# Interface mutations in a minibinder against YqeC

The starting design was a 64-residue helical minibinder modelled against YqeC, a selenium-dependent hydroxylase accessory protein from Bacillota.

Target sequence: MELRELLEIGPGLTALIGGGGKTTLMYHLASELRQQGTVLVCTTTKIWPPAHLRVCTEEGTLREELRRRGIACTGTPTEQGKLTAPAIDNWETMADFVLVEADGSAGRPFKAHTDWEPVLPEERQATVLVMGADGFGKPISRMAHRPELYARLAGATEDQEVTPELAARVVRLEGLHDRVFLNQVDRAEEWPLARRLAAVLDCPVTAGTLREGRWQRLK

Starting design: RRKYTPDEEQAVKTAKAIDKEFKENGDVDDGQIRMSFEAFKKEFPDVYEEYRKENGPTALEKLQ

Co-folded model of the target and the binder:
Amino acid sequence: MELRELLEIGPGLTALIGGGGKTTLMYHLASELRQQGTVLVCTTTKIWPPAHLRVCTEEGTLREELRRRGIACTGTPTEQGKLTAPAIDNWETMADFVLVEADGSAGRPFKAHTDWEPVLPEERQATVLVMGADGFGKPISRMAHRPELYARLAGATEDQEVTPELAARVVRLEGLHDRVFLNQVDRAEEWPLARRLAAVLDCPVTAGTLREGRWQRLK
Amino acid sequence: RRKYTPDEEQAVKTAKAIDKEFKENGDVDDGQIRMSFEAFKKEFPDVYEEYRKENGPTALEKLQ
């Protein structure tokens, strides 16, 4: 079963948030979804332009690329070379599937969010939250972006280790998610942790290793 | 060197920007580095090898 099916990714706009490999998930889903229809990839914050997709900054070019290849990227170039939010009108509905990276990258497997992030389009059909299993059993101070806020949401201190139950408490309190993907489940001992996470969340949970193309639905 | 297509030029431009950001700040997500350079190498292998020769070890190589 493909990852798109396990995560219940349907037509329309899907937002991706969190840490632990959401950009990798986005492009993997884009590859699967292209077999089902046209796909547009972008961000509401900042991403590096993909090497494997044409980046289209004008509506006519974008429509032509979607017609020709069935998949494209859009966004607004910056001086540093990243793309920010699209400037094209109605980009949210220009493909059968639109995948949006809706928060910034922090290089950590867990993340707390603020009032101004994520930037979730109103047109979204679902939000997928990504976390990394590499962070379990290690301190919030090292494993969570915005560690002070993360600890406060968890009812914990920054030196406490992230457990599945602690991470689930943060995720549930933020309430930003419709689906969860737990990445970086590489080792046998990490699967019990993944099952503990799934047991305490109230949504579909899929876990695995994007790098190796291995995953399974847990809830 | 041969004339690059617009897609190849974009891949080189992105690689340079990531390498610069990684060198100056180190605040580039490991997954983004890995995916960006692996895609570059896969899609444009001859351009990627020329890039490595001209610019030295990439952010991907330094990450590993």

Thr14, Ala17 and Ile18 in the binder's first helix gathered around target Trp48. The second helix ran past target Thr23, Tyr27 and His52, and Asp29 in the connecting loop rested against target Gly107. Every structure and outcome below reflects a computational prediction rather than a laboratory measurement. Mutations were carried forward only when a design became the running best.

1. Binder Thr14, which lay against target Trp48 and Pro49, was mutated to Leu. With this mutation, the complex was predicted to be less stable than with the starting design. No reliable pose emerged, so the cause remained uncertain.

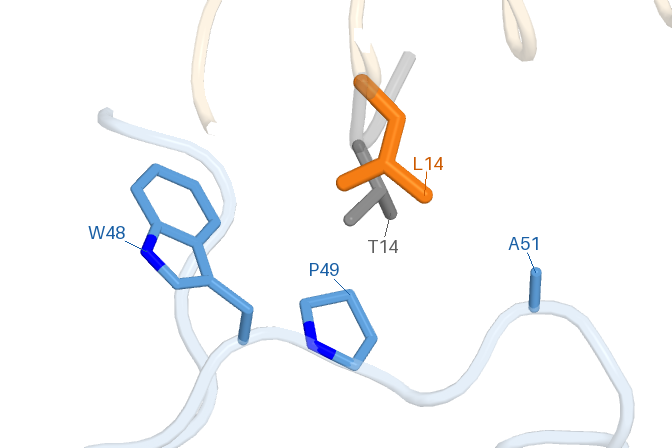
Thr14 to Leu, with the old side chain in gray, the new one in orange, and target Trp48, Pro49 and Ala51 in blue. In every panel, a dashed line is a polar contact in that particular model; the description keeps to bonds found in a majority of the models.

2. Thr14 to Met replaced the same neighbour of target Trp48 and Pro49. It rendered the binder less potent in the prediction. The placement was again uncertain, but both results suggested that this site disfavored longer hydrophobic side chains.

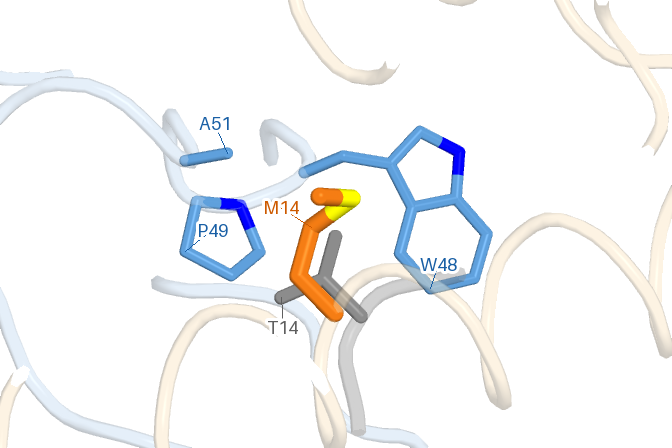
Thr14 to Met, with target Trp48, Pro49 and Ala51.

3. Met35 to Val shortened a second-helix side chain that leaned on target Tyr27. Here the mutation raised predicted binding greatly, and the design became the running best. Val35 met target Thr23 and Thr24 as well as Tyr27. Binder Gln32 gained a hydrogen bond to target Glu101 and binder Asp29 reached target Ser105, while binder Thr14 left target Pro49. The compact, branched side chain probably let the helix sit closer.

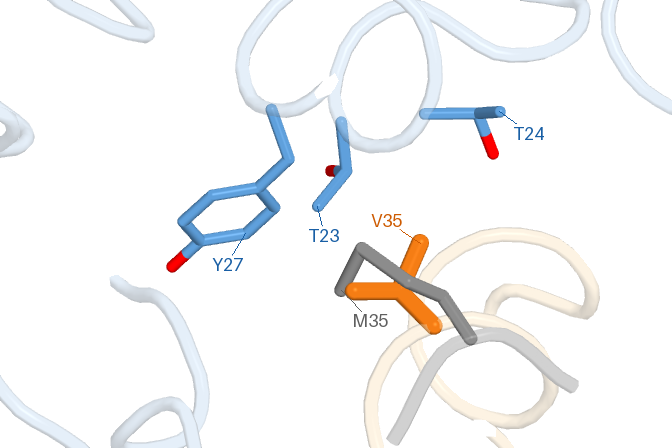
Met35 to Val, with target Thr23, Thr24 and Tyr27.

4. Ala17 to Glu was combined with Gln32 to Met. Both original residues touched target Trp48, and the glutamine also met target Thr23 and hydrogen-bonded to Glu101. With the pair swapped in, the design ended up a far weaker predicted binder. It had no dependable pose. Methionine could not preserve the hydrogen bond, but either mutation might have been responsible.

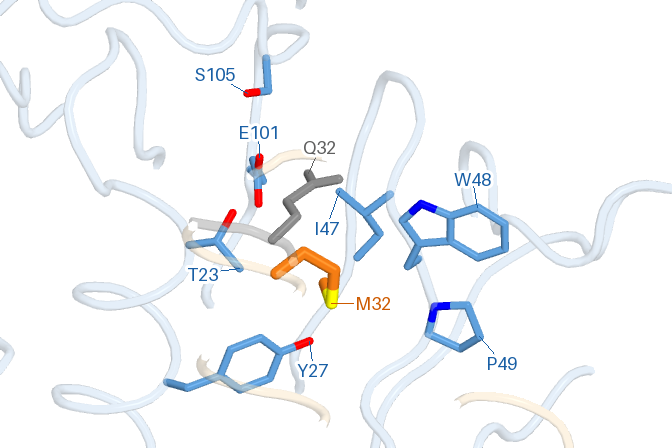
Gln32 to Met, with target residues including Thr23, Trp48 and Glu101.

5. Phe44 to Val altered a binder loop residue that only grazed target Ala51. The running best was predicted to remain by far the better binder. The variant could not be placed reliably, and so faint a contact did not explain the loss. The ring may have supported the binder's own fold.

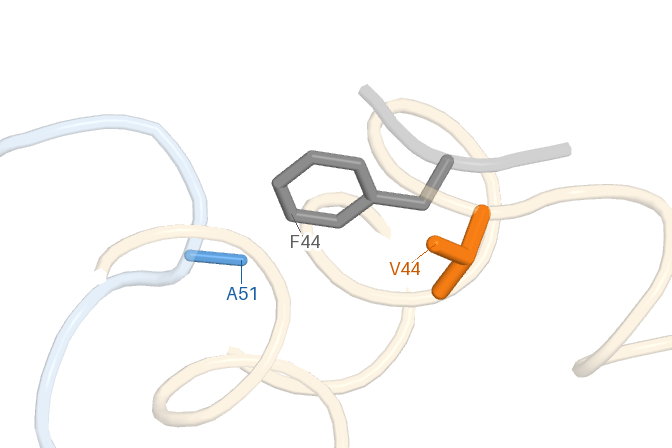
Phe44 to Val, laid onto the earlier design's pose, with target Ala51.

6. Glu43 to Phe changed a second-helix residue lying against target His52. Once mutated, the binder was expected to hold the target more loosely. Phe43 still touched that histidine, suggesting that the glutamate's charge or polarity mattered beyond simple contact.

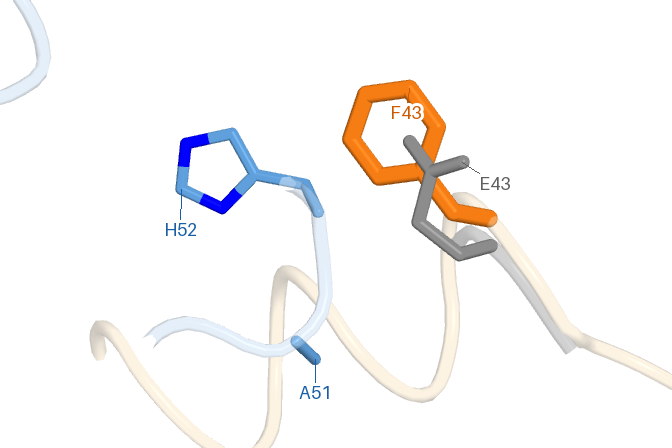
Glu43 to Phe, with target Ala51 and His52.

7. Glu43 to Leu replaced the same partner of target His52. With leucine there, the modelled complex was far less stable. No trustworthy pose was obtained, though the result again fitted a preference for a polar or acidic side chain.

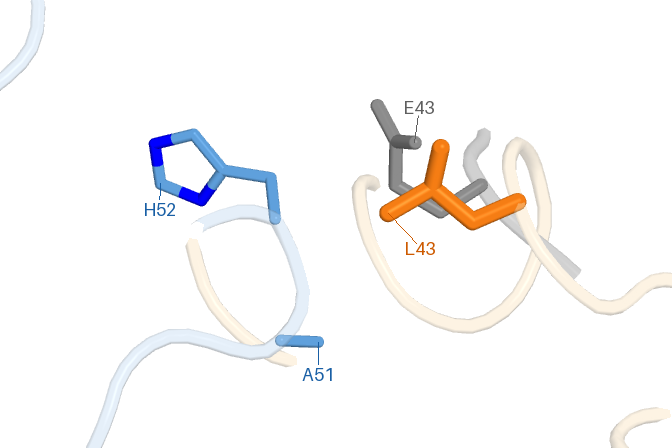
Glu43 to Leu, with target Ala51 and His52.

8. Val28 to His accompanied Gln32 to Tyr. The valine had brushed target Gly107, while the glutamine contacted target Thr23, Trp48 and Glu101. The pair made the binder far less potent in the prediction. The pose shifted: His28 found no steady partner, and Tyr32 kept the packing without the hydrogen bond. Binder Asp29 lost target Ser105, and binder Val35 lost target Thr23. The bulky tyrosine may have displaced the helix, although its effect was not isolated.

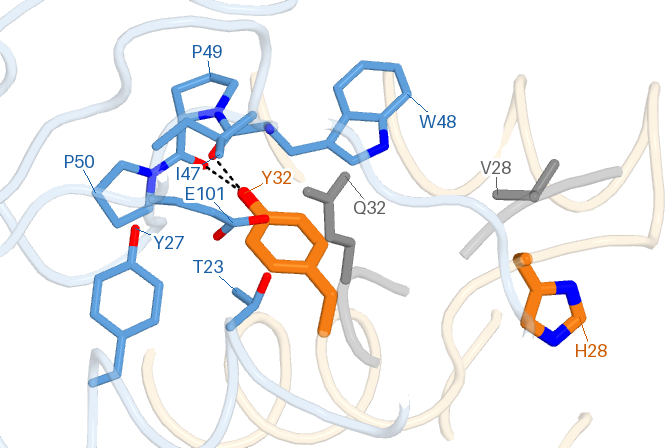
Gln32 to Tyr and Val28 to His, with target residues including Thr23, Trp48 and Glu101.

9. Ala17 to Tyr enlarged a first-helix residue resting on target Trp48. Here the mutation lowered computed binding. Tyr17 kept that contact and reached target Gln80 and Gly81. Binder Glu21 gained packing and binder Gln32 a hydrogen bond with the tryptophan, but binder Thr14 left it for target Pro49. The added contacts apparently did not offset the rearranged fit.

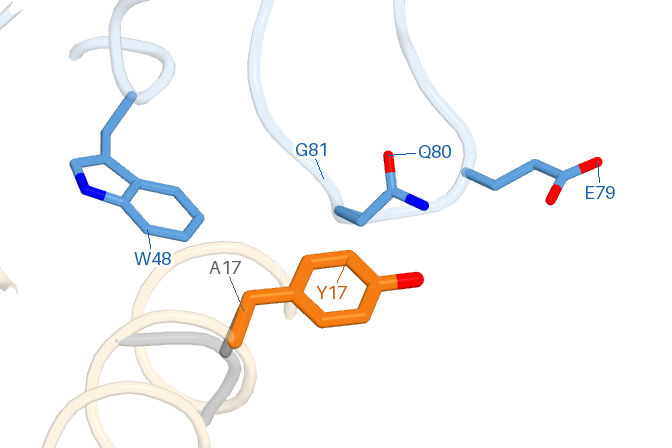
Ala17 to Tyr, with target Trp48, Glu79, Gln80 and Gly81.

10. Phe44 to Ile replaced the ring that skimmed target Ala51. With isoleucine swapped in, the design was a weaker predicted binder. Ile44 made no lasting target contact, while binder Thr14 regained target Pro49. The loss was milder than with the smaller valine, consistent with a structural need for bulk here.

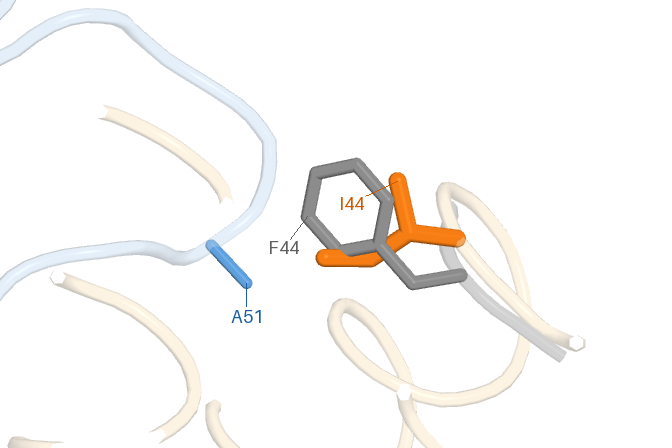
Phe44 to Ile, with target Ala51.

11. Ser36 to Phe changed a second-helix residue that scarcely reached target Trp48. The design was predicted to outperform the running best and took its place. Phe36 lay against target Pro50 and Ala51, and binder Glu21 gained contact with target Trp48. The ring probably covered a nonpolar stretch of loop beyond the reach of serine.

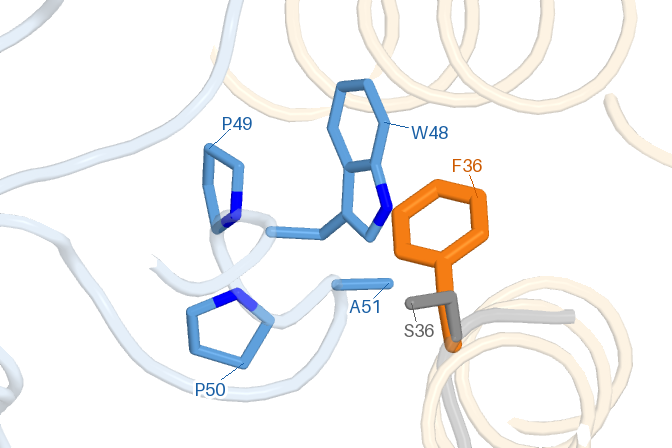
Ser36 to Phe, with target Trp48, Pro49, Pro50 and Ala51.

12. Gly31 to Leu added a side chain where the second helix lightly touched target Thr24. With this mutation, the binder was expected to bind about as before. Leu31 met target Gly20, but binder Asp29 lost its hydrogen bond to target Ser105, and binder Gln32 left target Thr23. The gain and losses may have cancelled.

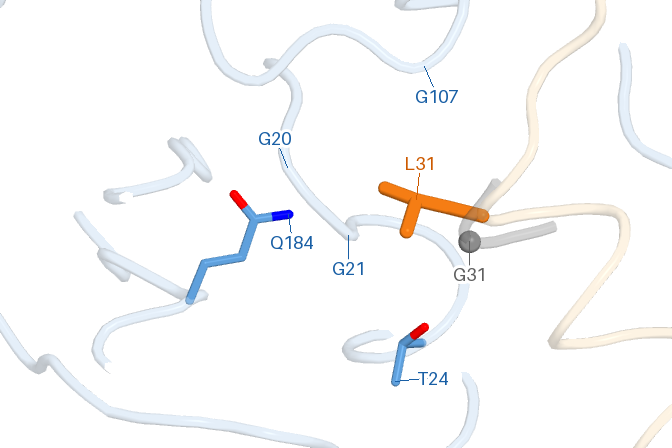
Gly31 to Leu, with target residues including Gly20, Gly21 and Thr24.

13. Glu21 to Asp was paired with Phe36 to Met. The glutamate had touched target Trp48, and the phenylalanine target Pro50 and Ala51. The modelled complex was about as stable as before. Asp21 retained its contact, whereas Met36 only brushed target Pro49 and Ala51. Binder Val28 gained packing on target Ala106 and a backbone hydrogen bond with target Gly107, and binder Gln32 reached target Ile47, perhaps compensating.

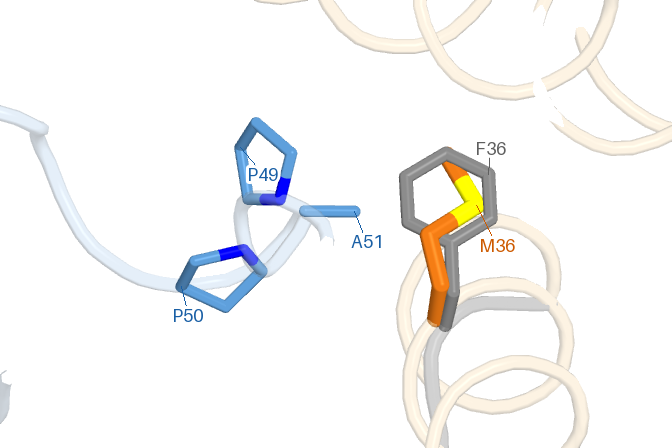
Phe36 to Met, with target Pro49, Pro50 and Ala51.

14. Ala39 to Leu enlarged a second-helix residue touching target His52. It left the binder neither more nor less potent in the prediction. Leu39 bridged target Tyr27 and His52. Binder Gln32 traded packing on target Thr23 and Trp48 for contact with Ile47 and a hydrogen bond to the Trp48 backbone, and binder Asp29 lost its bond to target Ser105. The extra bulk seemed merely to redistribute contacts.

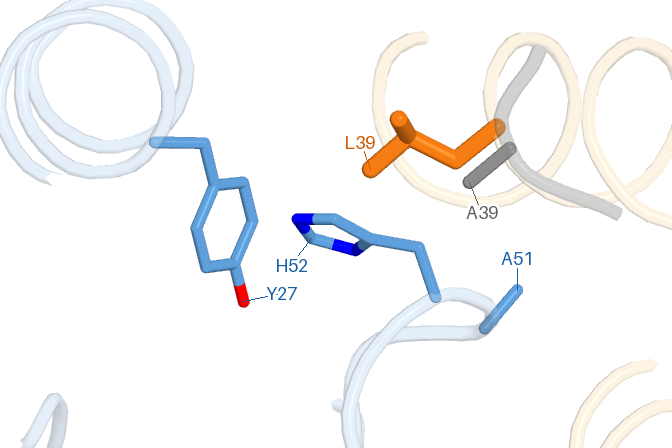
Ala39 to Leu, with target Tyr27, Ala51 and His52.

15. Phe40 to His altered a second-helix residue in marginal contact with target Ala51. Here the mutation lowered predicted binding. His40 touched that alanine just as lightly, so the contacts offered no explanation. A more polar ring may have packed less well within the binder.

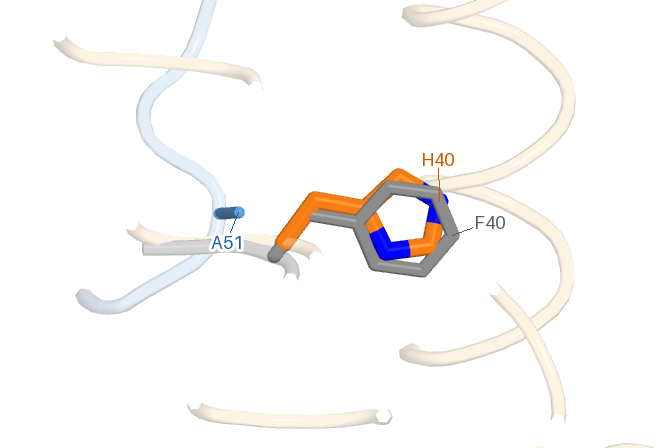
Phe40 to His, with target Ala51.

16. Ile18 to Val came with Gly31 to Asp. The isoleucine had rested on target Trp48, and the glycine had grazed target Thr24. With both swapped in, the design ended up a stronger predicted binder and became the running best. Val18 kept its contact. Asp31 nestled against target Gly21 and Thr23, hydrogen-bonding to the backbone of target Lys22, Thr23 and Thr24 and to the Thr24 side chain. Binder Glu21 gained a salt bridge to target Lys82. Binder Gln32 bonded to the backbone of target Lys46 but left Trp48, and binder Phe36 left target Pro50. The carboxylate plausibly suited the backbone amides at the start of the target helix, a classic site for anions, although neither mutation was tested alone.

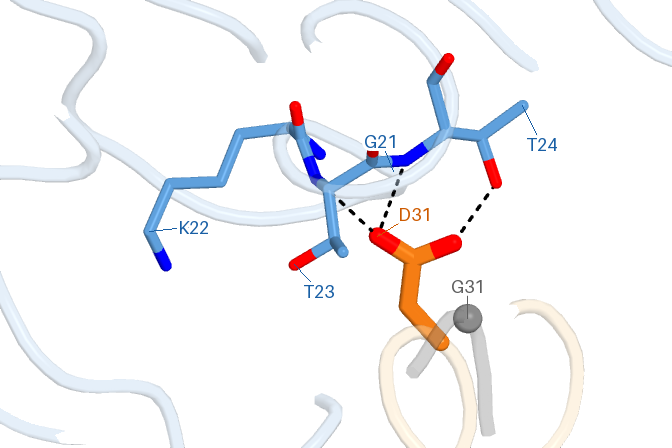
Gly31 to Asp, with target Gly21, Lys22, Thr23 and Thr24.

Design 16 was the best overall and was predicted, with a confidently modelled interface, to bind far better than the start. It carried Ile18 to Val, Gly31 to Asp, Met35 to Val and Ser36 to Phe.

Final design: RRKYTPDEEQAVKTAKAVDKEFKENGDVDDDQIRVFFEAFKKEFPDVYEEYRKENGPTALEKLQ

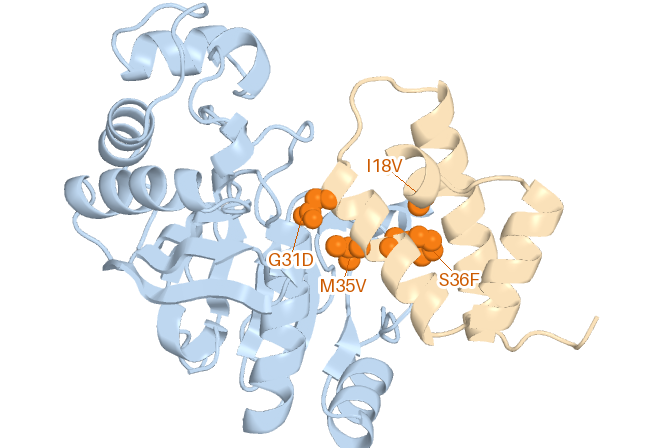
The final complex, with the target in pale blue, the binder in pale orange, and side chains that differ from the start as orange spheres.

The predictions favored a compact, branched residue at binder position 35 against target Thr23, Thr24 and Tyr27, and a large hydrophobic one at 36 beside target Ala51. They also favored Asp31 at the start of the target helix and Gln32 bonded to target Glu101, though both conclusions rested on paired mutations. Modest side chains at binder positions 14, 17 and 18 suited target Trp48, and binder Glu43 suited target His52. In the final model, binder Asp7 and Glu21 formed salt bridges with target Arg54 and Lys82, respectively. Leucine at binder position 31 or 39 brought no net gain. The predictions disfavored bulkier residues at binder positions 14 and 17, hydrophobic replacements for Glu43, and smaller or more polar substitutes for Phe40 and Phe44, even though those rings hardly met the target.